Designing a minibinder for a TusA family sulfurtransferase

The target is a sulfurtransferase of the TusA family from Ignisphaera aggregans.

Target sequence: MPLVLDLTGENVTCVEHPIVKVVKTLNEIQESEVVVIVSKDDIPSVKILEMIAEKMKFRITEVSEDNNVIKAKLVRETSK

Starting minibinder, 74 residues: PKKILFLFRERSKKNGEFRKIAIYEEDGNIYVEEREVKDEEEFEEYVEEYEEYAEKVEEKDGDFIVYKFKERLN

Predicted complex (target, then binder):
């Protein structure tokens, strides 16, 4: 079961912007897969998330946008 | 030296203050900073130095603005 980073909670957005949490989490995790769930109020498009992921050497492999929420599966690149 | 990759300006839902979020690269590593912005002049001075290389990627009614910075030879 992949790690899930659910950033739709009010407590998360009060402490750190979801963008900050995404970058820090991708830097910290050892897992090769992570599912990111974020409100479009905080990250308005998949393009933004994709740009960040690419710089962090992750690739979005699955994405759904459902009623103001983006759910994306990020997979670590094996660019060995 | 720091190379800014993305700059986000976002209005805080909690108190209405703007936040600056910068994603930057230093020595091949990616970092992120978040800072409350109370003075637009400070933000503009930072952007002005690299404004020619900044591309606005998305804007949501002044509540969220994303700039992408292109690397150029100088």
């Amino acid at each position: 079961m992949p790690l899930v980073l659910d950033l739709t909670g009010e407590n998360v957005t009060c402490v750190e912007h979801p963008i900050v949490k995404v970058v820090k989490t991708l830097n910290e995790i050892q897992e090769s897969e992570v599912v990111v769930i974020v409100s479009k109020d905080d990250i308005p498009s998949v393009k933004i998330l994709e740009m960040i992921a690419e710089k962090m050497k992750f690739r979005i492999t699955e994405v759904s946008e459902d009623n103001n929420v983006i759910k994306a599966k990020l997979v670590r690149e094996t660019s060995k | 030296p720091k190379k800014i990759l993305f700059l986000f300006r976002e209005r805080s839902k909690k108190n209405g203050e703007f936040r600056k979020i910068a994603i930057y690269e230093e020595d091949g590593n990616i970092y992120v900073e978040e800072r409350e912005v109370k003075d637009e002049e400070e933000f503009e001075e930072y952007v002005e130095e690299y404004e020619e290389y900044a591309e606005k990627v998305e804007e949501k009614d002044g509540d969220f603005i994303v700039y992408k910075f292109k690397e150029r030879l100088n």

All structures and mutation effects described here come from computation, not from experiment.

Design 1. Binder residue E59, on strand 4, has no steady contact with the target. What does E59Y do?

Result: The mutation is predicted to stabilize the complex, and this becomes the working design. The tyrosine lies against target P44, S45 and I48, while neighboring binder K60 gains contact with target P44 and a hydrogen bond to the D41 backbone. Covering this patch probably outweighs the loss of a salt bridge to target D42 and some contact with H17.

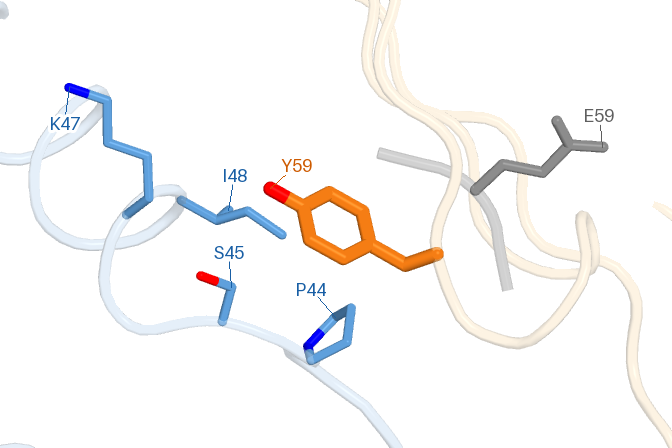
E59Y beside target P44, S45, K47 and I48, with the old side chain in gray, the new one in orange and target residues in blue. Here and below, any dashes link polar atoms that lie close in one sampled model; the text goes by what most predictions agree on, which may be fewer bonds.

Design 2. On strand 2, binder I23 touches the hydrophobic target residues V23 and I52. How does I23M fare?

Result: The predicted effect is negative, so isoleucine stays. Methionine reaches target I52, K55 and M56 but leaves V23, and binder K60 loses its contacts. A flexible, unbranched chain may fill this spot less snugly.

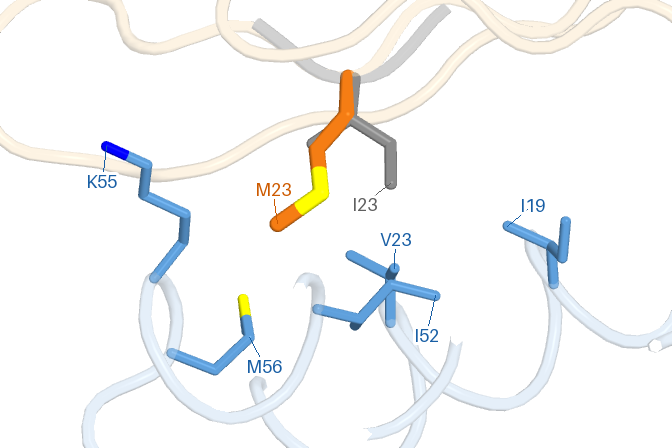
I23M among target I19, V23, I52, K55 and M56.

Design 3. Binder I21, on strand 2, meets target H17 and I19, while the binder's loop residue E71 forms a salt bridge with target K55. What happens with I21T and E71R together?

Result: The pair is predicted to impair binding severely and is dropped. No reliable pose emerges, so there are no new contacts to read. Threonine offers less hydrophobic surface and arginine could repel target K55, but the two effects cannot be separated.

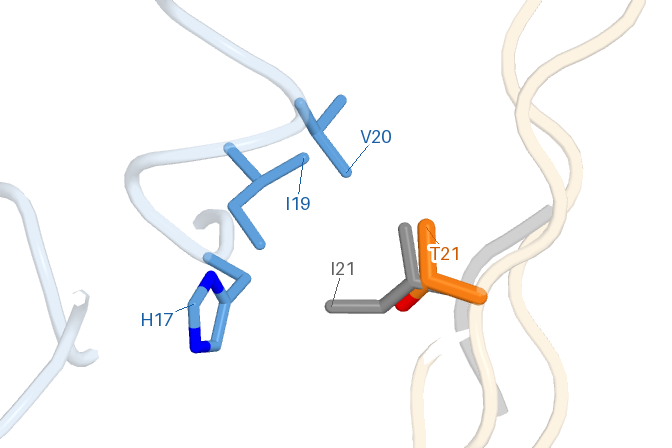
I21T overlaid on the working design's pose, near target H17, I19 and V20.

Design 4. Binder V32, on strand 3, rests against V20, V23 and K24 of a target helix. From a loop, binder K60 touches target P44 and hydrogen-bonds to the D41 backbone. What follows from V32A with K60R?

Result: This combination is expected to hurt, and neither mutation is kept. Alanine retains target V20 and V23 but falls short of K24, and arginine finds no steady partner. Either loss could be responsible.

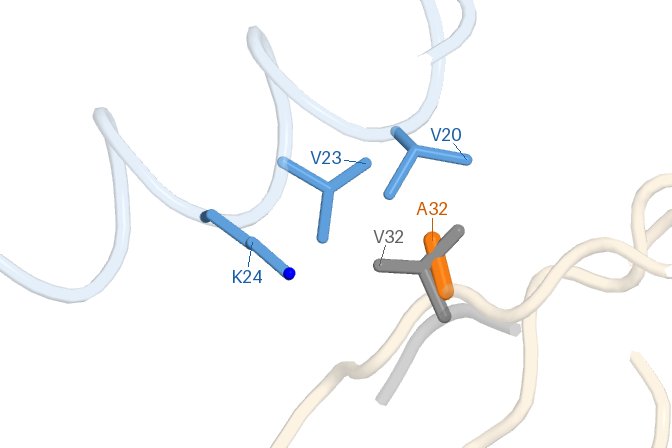
V32A facing target V20, V23 and K24.

Design 5. What if binder V32, with its contacts to target V20, V23 and K24, takes on an aromatic ring through V32Y?

Result: The change is computed to be unfavorable, and valine remains. Tyrosine touches target E16, V20 and K24 but not V23. The binder shifts, separating its F8 from target I48 and its I23 from target I52, which suggests that the ring is too bulky for the original fit.

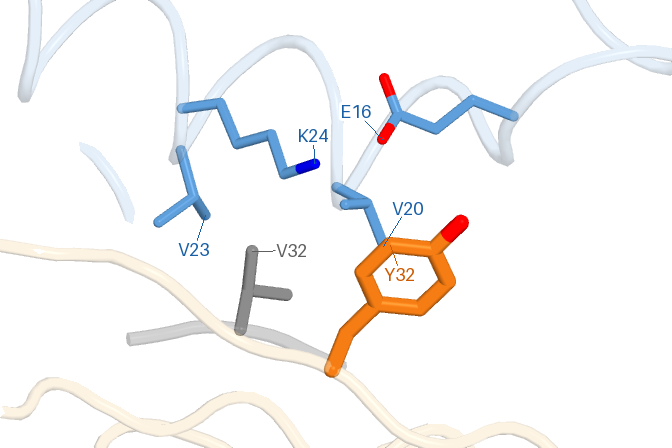
V32Y with target E16, V20, V23 and K24.

Design 6. In the working design, the binder's loop residue K13 has no steady target contact. Does K13R make a difference?

Result: Predicted binding is essentially unchanged, and the working design stays as it is. Arginine makes no lasting contact either, so exchanging one positive side chain for another seems to matter little here.

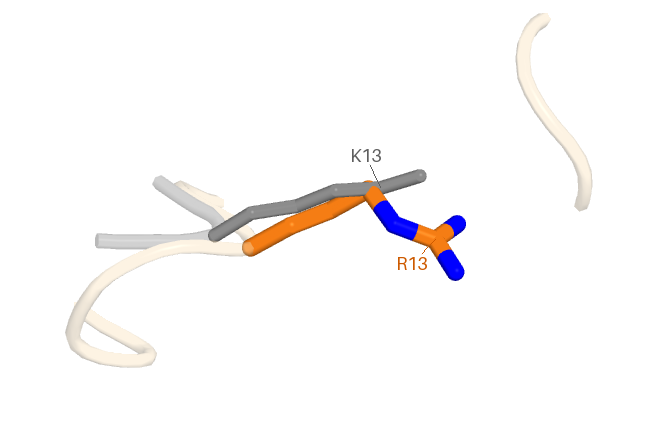
K13R, with no target residue close enough to be drawn.

Design 7. Binder F64, on strand 5, sits against target I19, P44 and I48, and binder K60 engages target D41 and P44. What is the effect of K60N plus F64Y?

Result: Together they are predicted to destabilize the complex, and both are set aside. Asparagine loses the lysine's contacts, while tyrosine keeps target P44 but trades I19 and I48 for D42. Its hydroxyl may suit the hydrophobic patch poorly, though the lost hydrogen bond at position 60 is also a plausible cause.

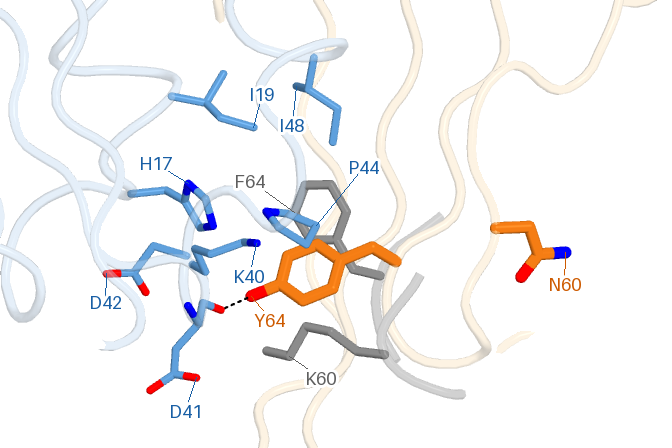
F64Y and K60N near target I19, D41, D42, P44 and I48.

Design 8. Binder I23 contacts target V23 and I52, and binder K60 holds target D41 and P44. How do I23V and K60Y work out?

Result: The pair has a negative predicted effect and is not adopted. The shorter valine only grazes target V23. The new tyrosine takes over target P44, S45 and I48 as binder Y59 loses them, so the two rings appear to compete for one patch. Either mutation may contribute.

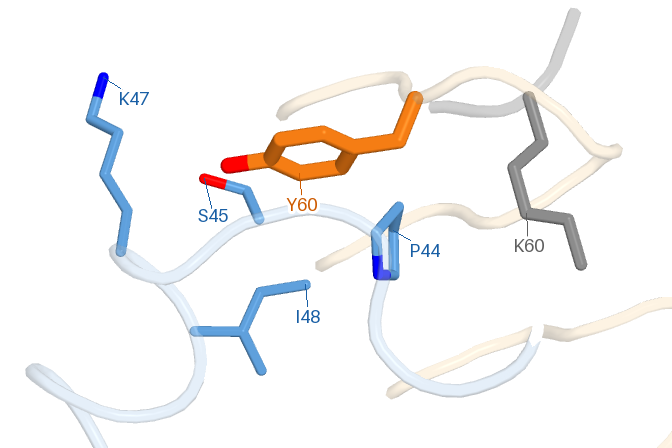
K60Y by target P44, S45, K47 and I48, with the earlier binder overlaid on the new pose.

Design 9. On strand 1, binder F6 leans on target M51 and K55, while binder I23 meets target V23 and I52. What comes of F6I with I23R?

Result: These mutations are computed to be highly unfavorable and are discarded. The complex has no dependable pose, so contacts cannot explain the outcome. Placing arginine's charge against hydrophobic residues is a likely cost, although removing the aromatic ring may matter too.

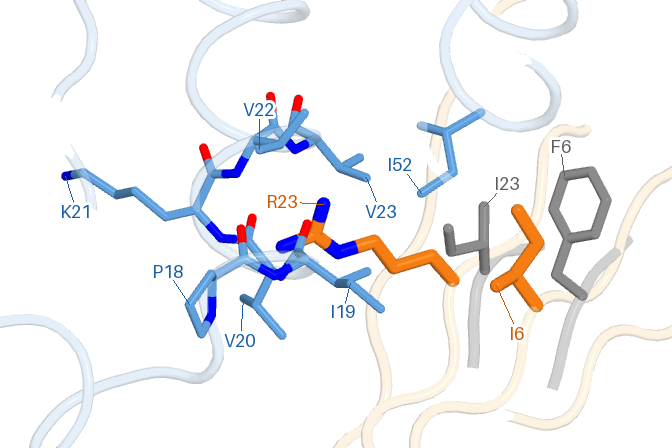
I23R and F6I overlaid on the working design's pose, with target residues including I19, V20, V23 and I52.

Design 10. Binder E71 pairs its negative charge with target K55. What does the hydrophobic replacement E71I bring?

Result: E71I is predicted to impair binding, so glutamate is retained. Isoleucine makes no steady contact, and binder K60 also lets go of target D41 and P44. Because this mutation comes alone, it suggests that the salt bridge is worth having.

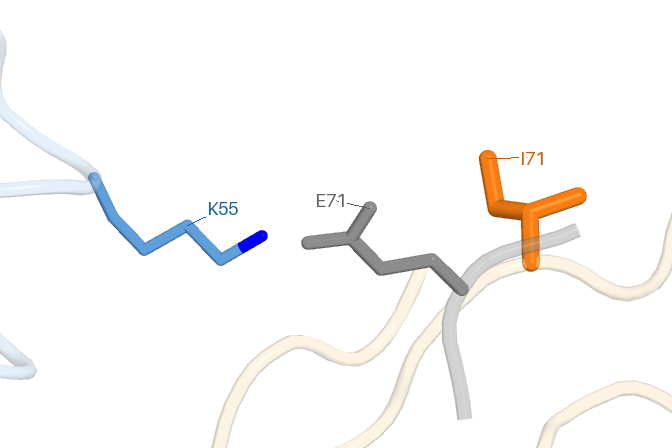
E71I beside target K55.

Design 11. Binder V32 lies against target V20, V23 and K24. How does V32F, which adds a ring without a hydroxyl, perform?

Result: The predicted effect is strongly negative, and valine again stays. Phenylalanine touches target V20 and K24 but misses V23. As with tyrosine, binder F8 loses target I48 and binder I23 loses target I52, pointing to bulk as the shared problem. The contacts do not explain why phenylalanine costs more.

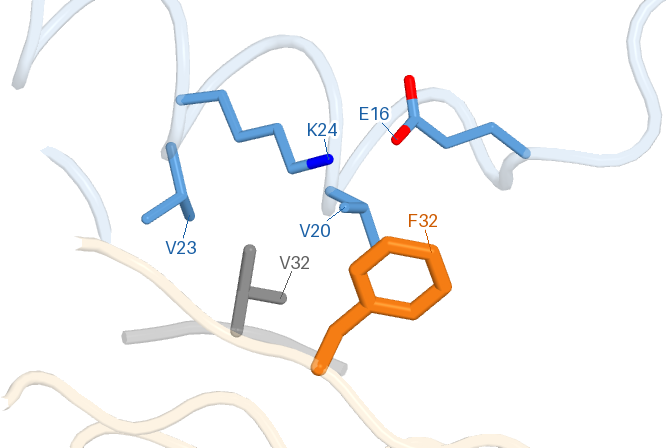
V32F next to target E16, V20, V23 and K24.

Design 12. On strand 3, binder E34 touches target V20 and hydrogen-bonds to the H17 backbone, whereas binder K13 has no steady partner. What do K13R and E34Q do together?

Result: They are predicted to improve binding, and both enter the working design. Glutamine hydrogen-bonds to the backbone of target V15 and H17, plausibly because its amide can donate as well as accept. Binder R19 gains a hydrogen bond to the target T13 backbone and, along with binder E10, regains contact with target H17. Binder R13 still has no partner, and K13R alone was neutral, so E34Q probably deserves the credit.

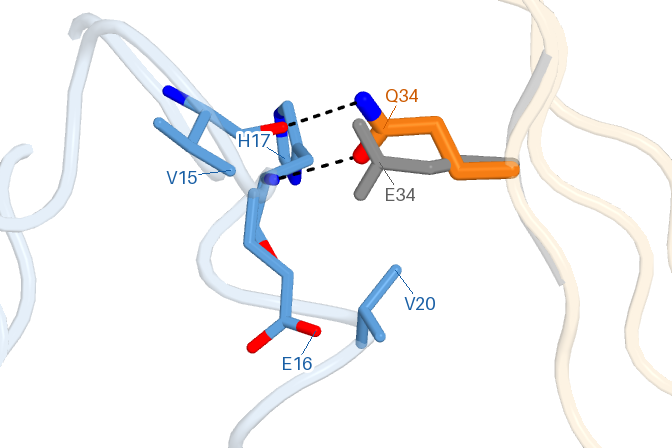
E34Q with target V15, E16, H17 and V20.

Design 13. Binder F6 touches target M51 and K55, and binder V32 touches target V20, V23 and K24. What about F6M with V32I, keeping both positions hydrophobic?

Result: The combination is expected to hurt and is left behind. Both positions keep their partners, with methionine adding target I52 and isoleucine adding target I19. Yet binder F8 loses target I48 and binder I23 loses target I52. This echoes the larger residues already tried at position 32, although F6M could share the blame.

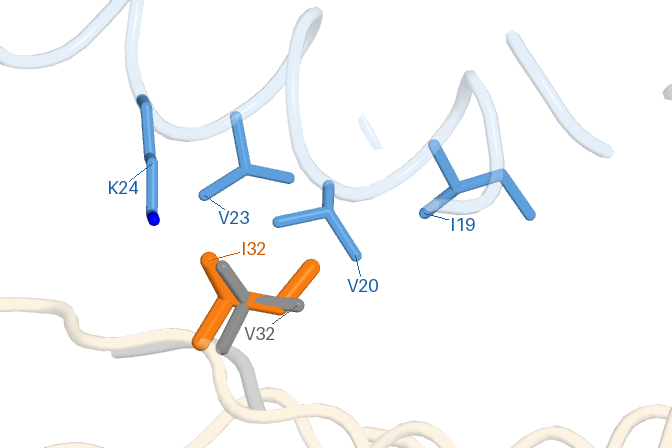
V32I against target I19, V20, V23 and K24.

Design 14. Binder I21 now sits against target H17 and V20, and binder Q34 bonds to the target backbone at V15 and H17. Where do I21R and Q34E lead?

Result: The pair is predicted to destabilize the complex greatly and is rejected. Arginine keeps only target H17, glutamate has no steady contact, and the binder shifts, taking its F8 away from target I48 and I52. Undoing E34Q probably accounts for part of this, and a long, charged residue at position 21 may add to it.

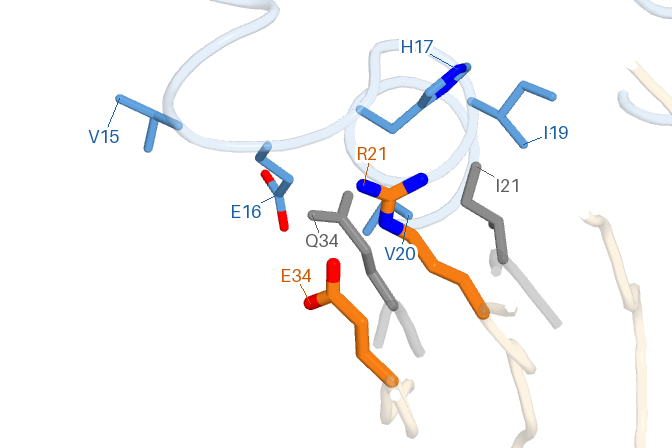
I21R and Q34E near target V15, E16, H17, I19 and V20.

Design 15. What happens when I21V trims one carbon from binder I21, the neighbor of target H17 and V20?

Result: The mutation is computed to be unfavorable, so isoleucine is kept. Valine touches the same target residues, but binder F64 loses target I19. The smaller side chain may leave the hydrophobic cluster looser, though its own contacts do not show this.

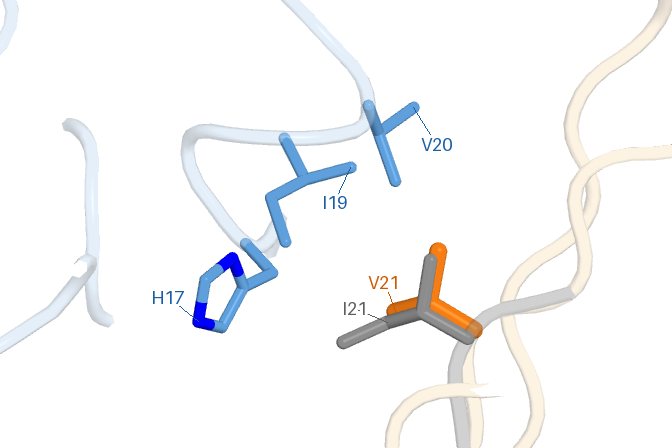
I21V beside target H17, I19 and V20.

Design 16. Binder K14 sits in a loop without a steady target contact. How does K14R turn out?

Result: It is predicted to impair binding and is not carried forward. Arginine gains contact with target C14 and no other contact is lost, so the contacts leave this outcome unexplained.

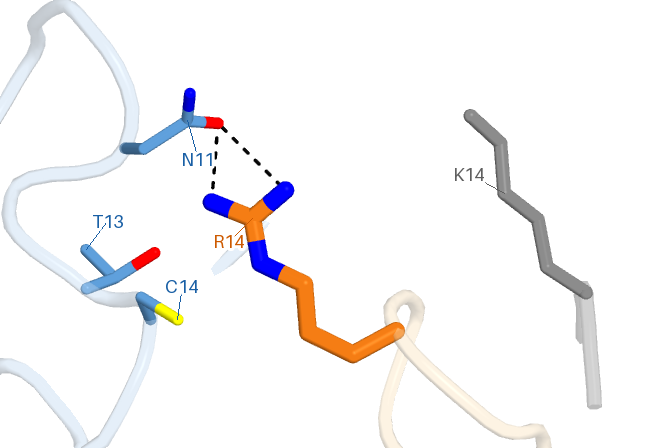
K14R near target N11, T13 and C14, with the earlier binder overlaid on the new pose.

Design 17. Binder Q34 hydrogen-bonds to the target backbone at V15 and H17, and binder K60 does so at D41 while also touching target P44. What do Q34N and K60H produce?

Result: Their predicted effect is negative, and the working design is unchanged. Asparagine touches target V20 and histidine touches target D41, but neither keeps the hydrogen bonds. Binder R19 also loses target T13 and H17. Both replacements may be too short to reach the backbone, and their individual costs are unknown.

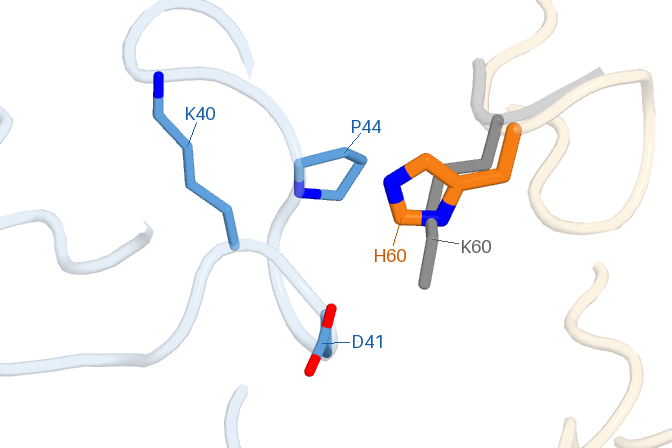
K60H with target K40, D41 and P44.

The best design overall is design 12, which carries K13R, E34Q and E59Y. It has a confidently modelled interface and is predicted to improve binding greatly over the start.

Final sequence: PKKILFLFRERSRKNGEFRKIAIYEEDGNIYVEQREVKDEEEFEEYVEEYEEYAEKVEYKDGDFIVYKFKERLN

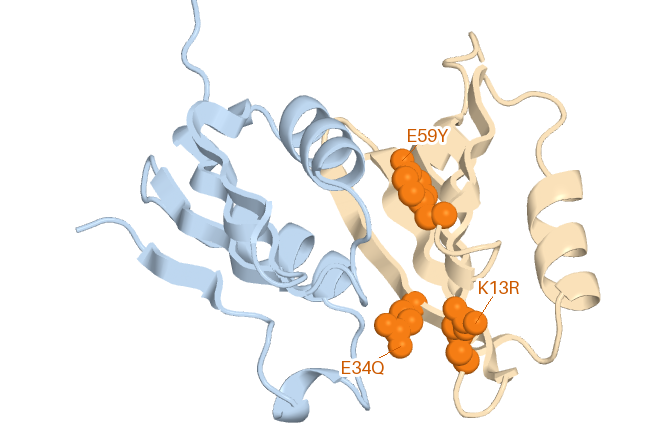
The final complex, with the target in pale blue, the binder in pale orange and the side chains changed by K13R, E34Q and E59Y as orange spheres.

For this target, the predictions favor a closely fitted hydrophobic face on the binder's strands. Binder F6, F8, F64 and V66 together cover target I19, I48, M51 and I52, and a tyrosine at binder position 59 extends that face over target P44, S45 and I48. Against target V20 and V23, the preferred binder residues are branched and aliphatic: isoleucine at 21 and 23, and valine at 32.

Around this core, the predictions favor polar groups that reach the target's backbone: binder Q34 to V15 and H17, binder R19 to T13, and binder K60 to D41. They also favor glutamate at binder position 71, opposite target K55. Binder I30 adds a backbone hydrogen bond to target N27, though like F8, R19 and V66 it is never varied.

The clearest things to avoid are aromatic rings at binder position 32, a shorter side chain at 21, methionine at 23 and loss of the acid at 71. Arginine at 21 or 23, tyrosine at 64 and replacements for K60 also look unfavorable, but are only seen alongside other mutations. An added contact is not enough to predict a gain, especially when existing hydrophobic contacts are lost in exchange.